# Side-chain replacements in a minibinder against a putative oxidoreductase

The target was a putative oxidoreductase from Actinomycetes.

Target sequence: MTALDVRADAARPPRDQFDSNLFRDVLGRFCSGVVVITASSSGENVGMTCQSFMSMSLDPPLVAFAPAATSSTYPTIRDSGSFAVNVLSSTQSATALGFARRGIDRFADARWHLGVTGAPLLDDAVAHIECELYAEHTVGDHYLSVGRVLALDGHPDAEPLLFFRSAFGAWSATSQNAGSHSATSQSATSHGATSHEERS

Starting binder sequence: SLVEAYKREFARLVEADPDNLEEVLDRFVERHPDKEGLEGAIELLREELDGSPVAEDYYVKQARELFAEARRRAA

Structure prediction before any mutation:
């Protein structure tokens, strides 16, 4: 450190670390959904809550999530070689918090069913995406875990759980997207009606 | 250190009542509304929530708000 460095280095040097509170505050302004990653290994169901989920590719069909390298759950998911992404609904904030707890079996209190790949799928989610592990990379203090999609299903009546600035939230459509569903006098369709045949 | 002692105390409370983390945190804040209490609580919350940024951010935000309110009352 010389006197020359004081003024000549007024240009901003590359940062190698930020204040943690500032970093988390700024990044938390990118609103996200919330997922629980689930897998089955040796007859044991495991799951971990994540928000670092994204679509990666259409061909091949890839998704990704970014577990912390310190996760006690991710090694089991990795070793199983397959997993499901459960996109949580607005009713599942307690589920999101529960699957983040170390050393607690949240499957004891969860409703779930088997997917076509044998992965446990959490009931009431807005979507399920079943994957095989495609690739893994170490990226700083996290992994980037890439899944090849084998099956997926969406549930059109469910609303997503959102996370924004360290709080759970609900989705609200903009006025441009607010179709006029007549929530009004749809009386002819909603009362006295006989049973209807269901279309598949 | 005092931070380490508070972290251990909070850990014992969580272990004794693991399904009620929010209530345990609230009780801990009432006992230790100082800066070292907050730091000890945050350290344990980050360990307890096992690499889940959603849950860490949620509970750390709650902790900061609870401690801020408790410190206002103690001032």
């Amino acid at each position: 450190m010389t006197a020359l460095d004081v003024r000549a280095d007024a240009a901003r040097p590359p940062r190698d670390q930020f204040d943690s509170n500032l970093f988390r505050d700024v990044l938390g302004r990118f609103c996200s959904g919330v997922v629980v990653i689930t897998a089955s290994s040796s007859g044991e169901n495991v799951g971990m809550t994540c928000q670092s989920f994204m679509s990666m590719s259409l061909d091949p069909p890839l998704v990704a999530f970014a577990p912390a390298a310190t996760s006690s759950t991710y090694p089991t998911i990795r070793d199983s070689g397959s997993f499901a992404v459960n996109v949580l609904s607005s009713t599942q904030s307690a589920t999101a918090l529960g699957f983040a707890r170390r050393g607690i079996d949240r499957f004891a209190d969860a409703r779930w069913h088997l997917g076509v790949t044998g992965a446990p799928l959490l009931d009431d989610a807005v979507a399920h995406i079943e994957c095989e592990l495609y690739a893994e990379h170490t990226v700083g203090d996290h992994y980037l875990s890439v899944g090849r999609v084998l099956a997926l299903d969406g549930h059109p009546d469910a609303e997503p759980l959102l996370f924004f600035r360290s709080a759970f939230g609900a989705w609200s459509a903009t006025s441009q997207n607010a179709g006029s569903h007549s929530a009004t006098s749809q009386s002819a369709t909603s009362h006295g009606a006989t049973s209807h045949e269901e279309r598949s | 250190s005092l931070v380490e002692a508070y972290k251990r105390e909070f850990a014992r409370l969580v272990e004794a009542d693991p399904d009620n983390l929010e209530e345990v945190l609230d009780r801990f804040v009432e006992r230790h509304p100082d800066k070292e209490g907050l730091e000890g609580a945050i350290e344990l919350l980050r360990e307890e929530l096992d690499g889940s940024p959603v849950a860490e951010d949620y509970y750390v935000k709650q902790a900061r708000e609870l401690f801020a309110e408790a410190r206002r009352r103690a001032a």

All structures and binding outcomes below were predicted by computation, and none was measured.

## Trial 1: V14I

V14I was predicted to be harmless. Valine and the larger isoleucine both merely grazed target R101 from the binder's first helix, leaving the contact unchanged. The starting design remained the parent sequence.

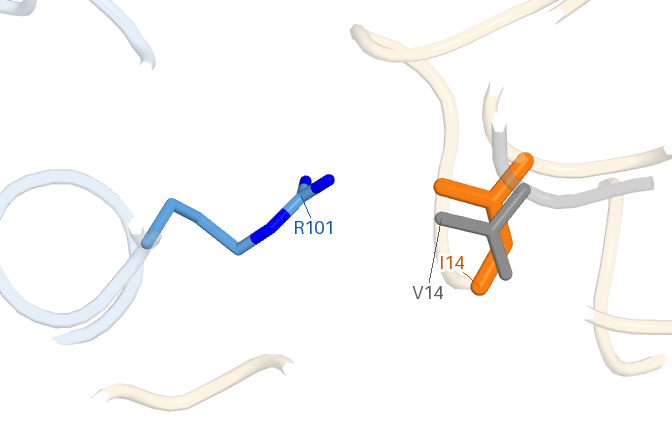
V14I beside target R101, with the old side chain gray, the new one orange and target residues blue. The close-ups each come from a single predicted structure, whose polar contacts are dashed; the description keeps to bonds found in a majority of the models.

## Trial 2: R46H+D50F+E56I

R46H+D50F+E56I was predicted to be very harmful and was discarded. No reliable binding pose emerged. In the parent sequence, binder R46 lay near the like charge of target R24, E56 formed a salt bridge with that arginine, and loop residue D50 hydrogen-bonded to target S72. Phenylalanine could not reproduce those hydrogen bonds, although no replacement could be blamed individually.

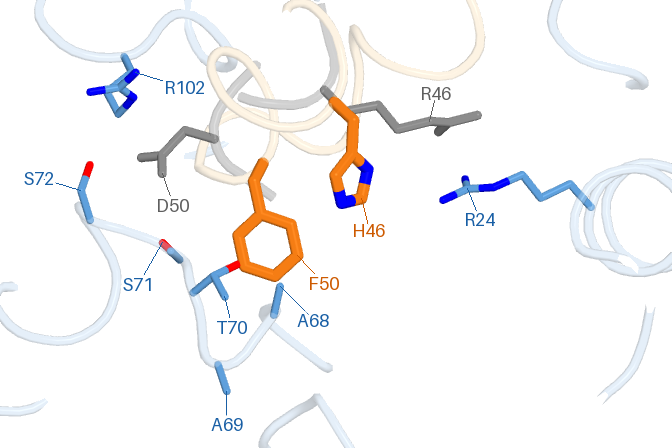
D50F and R46H laid onto the earlier design's pose, with target R24, S71, S72 and R102.

## Trial 3: E48D+D50T+Y58L

The prediction for E48D+D50T+Y58L was also very harmful, and it was dropped. The variant could not be placed with confidence. It shortened binder E48, which had paired with target R101, removed the charge at position 50, and took away the ring that rested on target L97, F163 and F168. Any of these may have contributed.

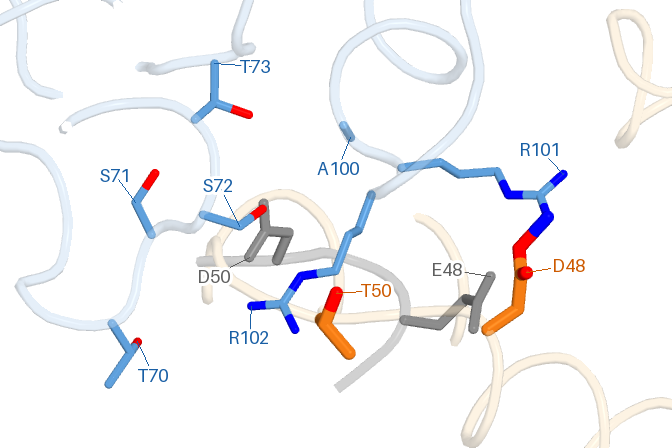
D50T and E48D with target S72, R101 and R102.

## Trial 4: R64E

R64E was predicted to be harmless but was not adopted. The arginine in binder helix 4 had hydrogen-bonded to target N21, whereas glutamate found no lasting partner. That bond appeared dispensable.

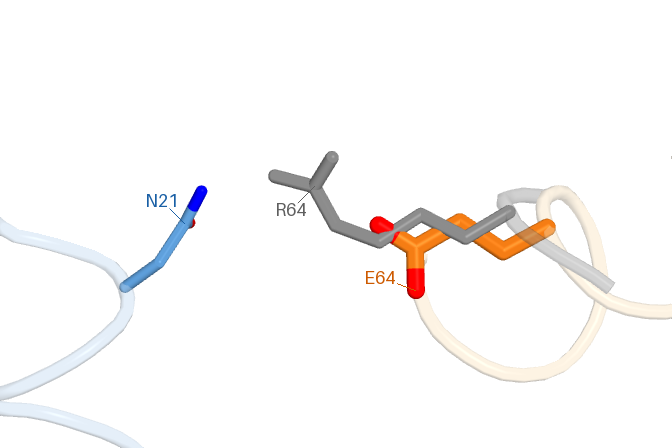
R64E near target N21.

## Trial 5: P53S

P53S was predicted to be very helpful and entered the parent sequence. Proline, near the start of binder helix 4, had only brushed target Q51; serine hydrogen-bonded to it. Binder D50 also gained a salt bridge with target R106. The benefit may have come from the new polar contacts or from releasing proline's constraint on the backbone.

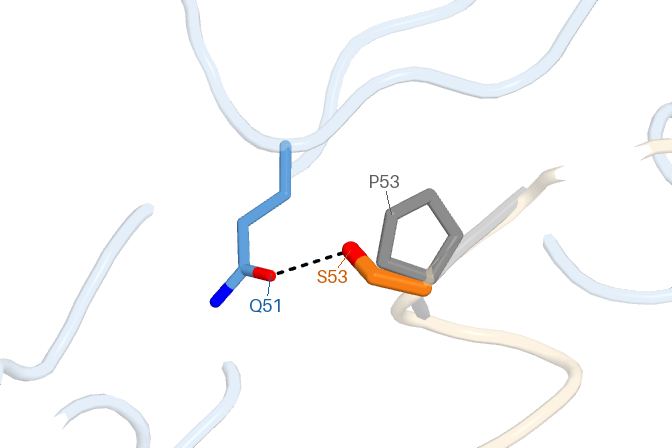
P53S beside target Q51.

## Trial 6: L21W+E22R+K61R

Together, L21W+E22R+K61R were predicted to be harmful and were rejected. In binder helix 2, tryptophan largely lost leucine's packing against target R101, and R22 gave up a faint contact with target L97. Binder R61 added a hydrogen bond to the backbone of target R165, but binder E48 lost its salt bridge with R101. Poorer contact around R101 was a possible cause.

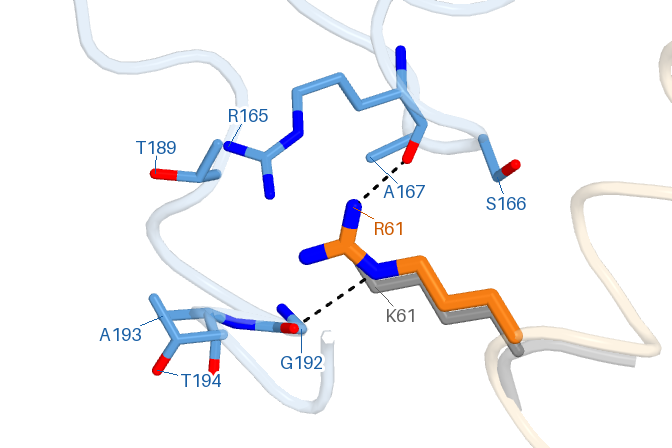
K61R with target R165, S166 and A167.

## Trial 7: G51F+D57Q+Y58T

G51F+D57Q+Y58T was set aside, predicted to be very harmful. No dependable pose was found. Phenylalanine added bulk where the binder's loop glycine had skimmed target A68 and T70, glutamine removed the charge paired with target R24, and threonine removed the ring from the hydrophobic patch. Their effects could not be separated.

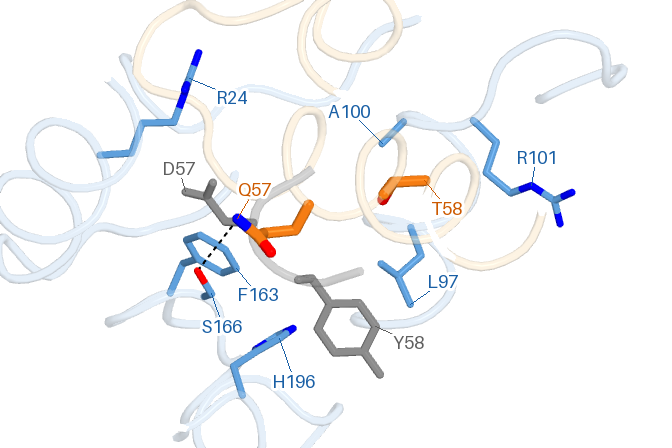
D57Q and Y58T with target R24, L97, F163 and S166.

## Trial 8: E48A

On its own, E48A was predicted to be harmless, and the parent sequence stayed unchanged. Alanine in binder helix 3 lost the salt bridge with target R101 but kept the main-chain hydrogen bond to target R102. The acidic side chain therefore seemed unnecessary.

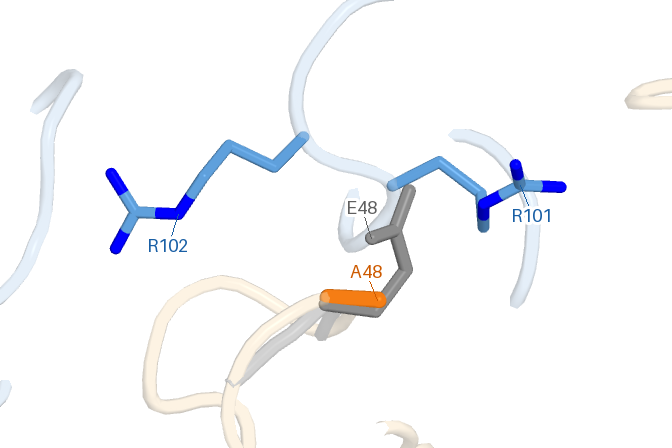
E48A with target R101 and R102.

## Trial 9: D50S

D50S was predicted to be harmful and was not kept. Aspartate had nestled against target S71, S72 and R102, hydrogen-bonding to S72 and forming salt bridges with R102 and R106. Serine bonded to target T70 instead, and binder E47 and E48 lost their backbone bonds to R102. The carboxylate probably anchored this whole stretch.

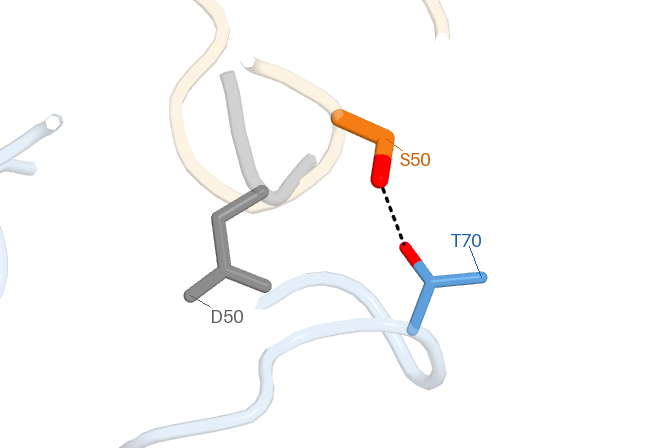
D50S near target T70, with the old binder laid onto the new pose.

## Trial 10: A55L

Prediction marked A55L as very harmful, and alanine was retained. In binder helix 4, alanine had lightly touched target L97 and A100. Leucine pressed against both and reached target T49, while binder S52 lost contact with A100 and D50 made new backbone contacts. Despite the added packing, the larger side chain may have displaced a closely fitted segment.

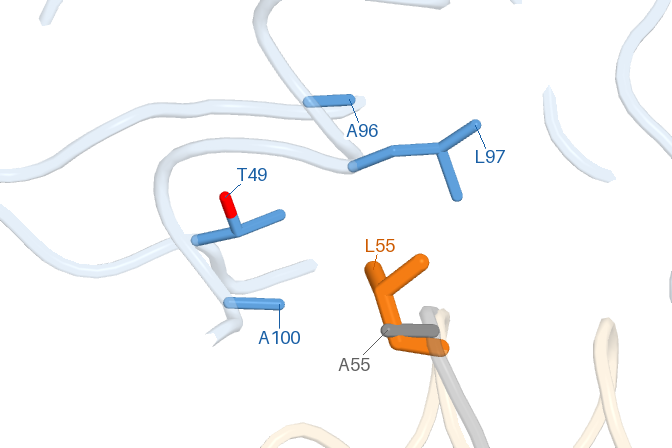
A55L with target T49, L97 and A100.

## Trial 11: R46V+E48A+D50N

R46V+E48A+D50N was predicted to be harmful and was discarded. Valine lost contact with target R24, and alanine again preserved the backbone bond to target R102. Asparagine hydrogen-bonded to target S72, T73 and R102 but could not form salt bridges. Since E48A alone had been tolerated, the missing charge at binder position 50 was a plausible cause, though R46V could also have mattered.

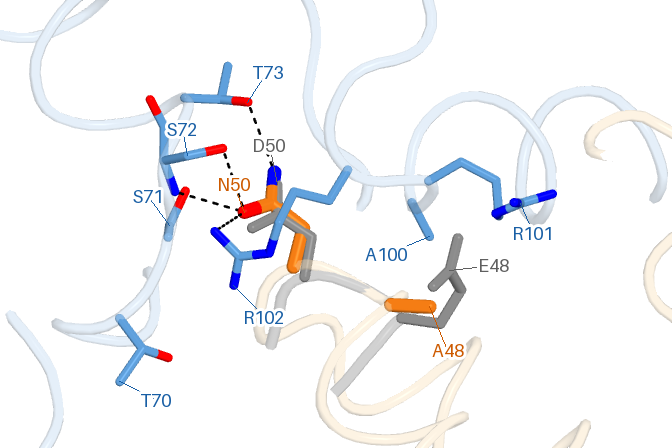
D50N and E48A with target S72, T73, R101 and R102.

## Trial 12: Y58M

The single replacement Y58M was predicted to be very harmful, so tyrosine stayed. Methionine still reached target L97 and F168 but lost F163. A flexible chain apparently could not cover this hydrophobic patch as a broad aromatic ring did.

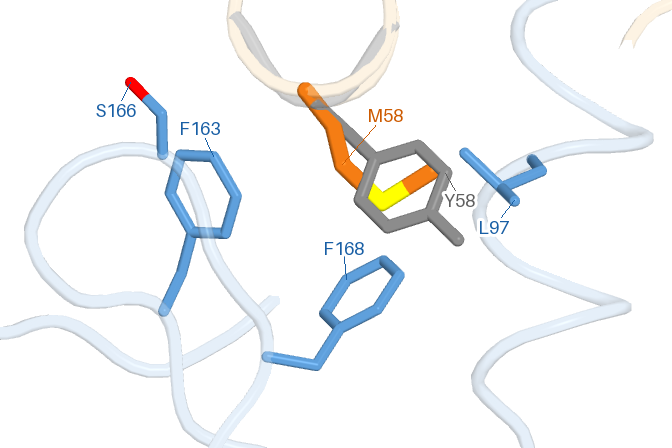
Y58M with target L97, F163 and F168.

## Trial 13: E56F

E56F was predicted to be helpful and joined the parent sequence. In binder helix 4, a salt bridge with target R24 gave way to phenylalanine packing against the same residue, and binder R46 no longer lay close to that like charge. Arginine's flat guanidinium group and aliphatic stem can both accommodate a ring, which may have been worth more than the ion pair.

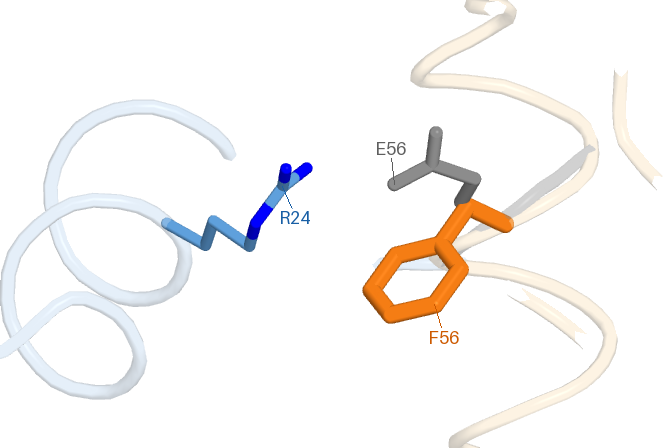
E56F beside target R24.

## Trial 14: S53E

S53E was predicted to be harmless, with no gain to carry forward. Glutamate traded the hydrogen bond to target Q51 for a salt bridge with target R24, and binder R46 again approached R24. Either the polar contacts were comparable, or the earlier benefit of serine came mainly from removing proline.

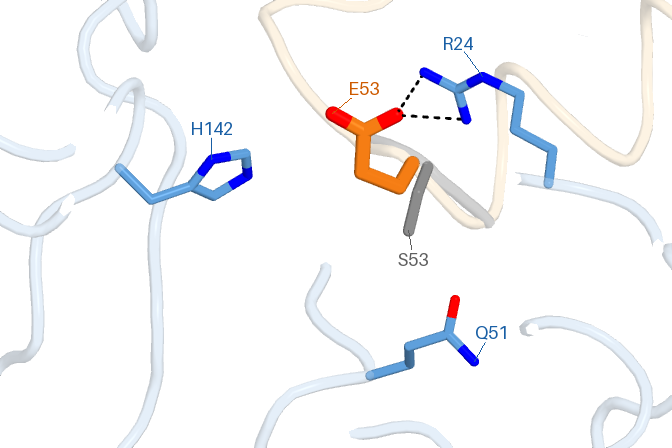
S53E with target R24, Q51 and H142.

## Trial 15: D26Q+E48I+D57N

D26Q+E48I+D57N was predicted to be helpful, and all three replacements entered the parent sequence. Binder position 26 had no stable target contact before or after. Isoleucine lost the salt bridge with target R101 but kept the backbone bond to R102, while neighbouring binder L49 now packed against R101. Asparagine turned the salt bridge with target R24 into a hydrogen bond, staying against target F163 but leaving S166. No single replacement could be credited.

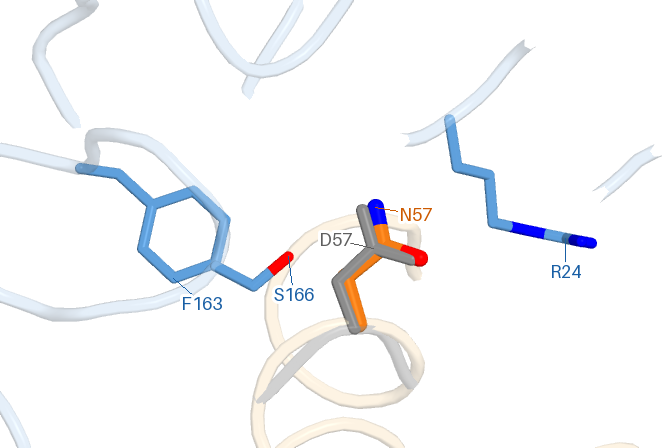
D57N with target R24, F163 and S166.

## Trial 16: L21W+V54Y+Y59F

L21W+V54Y+Y59F was predicted to be very harmful and was rejected. No trustworthy pose resulted. Binder L21 had rested on target R101, Y59 on target L97, and V54 against target Q51, F163 and F168. Tyrosine may have overfilled the valine's site, but the other replacements could have shared responsibility.

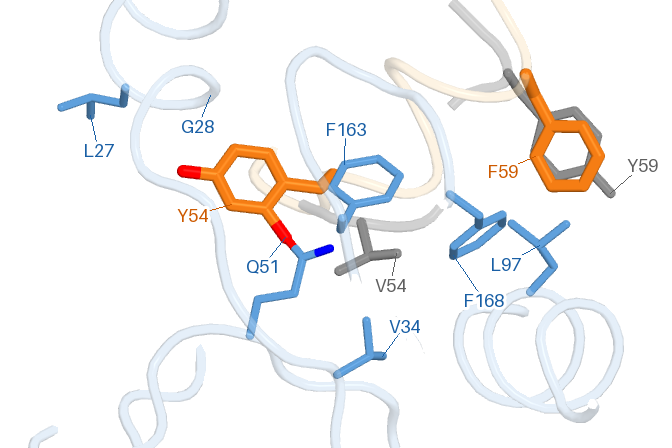
V54Y and Y59F with target Q51, L97, F163 and F168.

## Trial 17: S53E

Repeated on the updated parent sequence, S53E was again predicted to be harmless and was left out. The same exchange of target Q51 for R24 occurred, and binder L49 lost its packing on target R101 without evident cost.

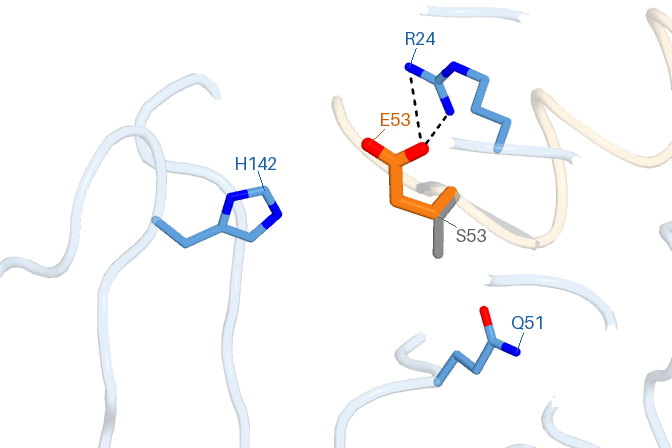
S53E with target R24, Q51 and H142.

## Trial 18: I48Y

For I48Y the prediction was harmful, and isoleucine remained. Tyrosine kept the backbone bond to target R102 and added one to R101, while binder L49 also bonded to R102. However, binder E47 lost its bond to R102, L49 its packing on R101, and S52 its contact with target A100. The bulky ring probably shifted the adjoining loop.

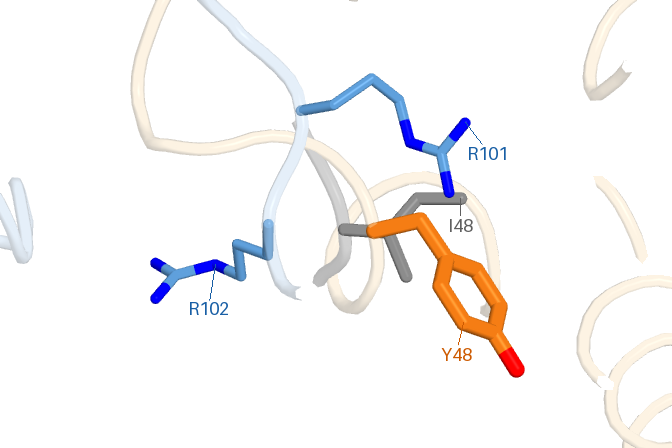
I48Y with target R101 and R102.

## The resulting design

The best design carried D26Q+E48I+P53S+E56F+D57N. Its modelled interface was confident, and it was predicted to bind far better than the starting design.

Final binder sequence: SLVEAYKREFARLVEADPDNLEEVLQRFVERHPDKEGLEGAIELLREILDGSSVAFNYYVKQARELFAEARRRAA

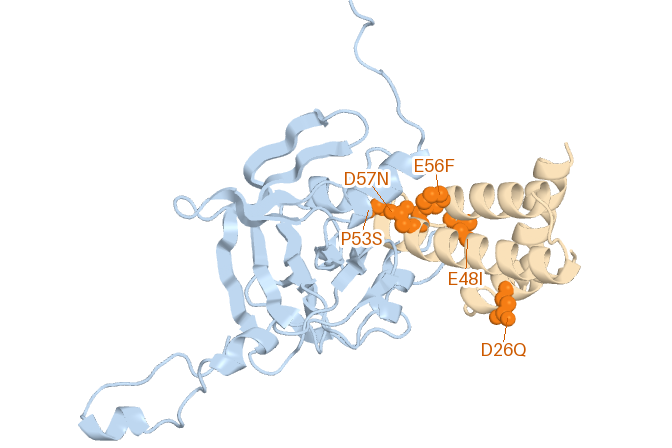
The final complex, with the target pale blue, the binder pale orange and side chains that differ from the start as orange spheres.

## What the predictions favored

The predictions favored an interface carried by a charged loop and a closely fitted helix. The loop needed aspartate at binder position 50, facing target S72, R102 and R106, supported by backbone bonds from binder positions 47 and 48 to R102. Position 48 accepted glutamate, alanine or isoleucine, but tyrosine was unfavorable.

In helix 4, the favored arrangement placed tyrosine at 58 against target L97, F163 and F168, with a compact valine at 54 and a small alanine at 55. Serine or glutamate suited position 53, and phenylalanine at 56 suited target R24 better than glutamate did. Asparagine at 57 was favored only as part of a combination.

The changes to avoid were neutralizing position 50, losing the ring at 58, enlarging 55 and restoring proline at 53. Charge complementarity appeared important at binder D50 but replaceable at 48, 56 and 57, and added contacts did not in themselves improve predicted binding.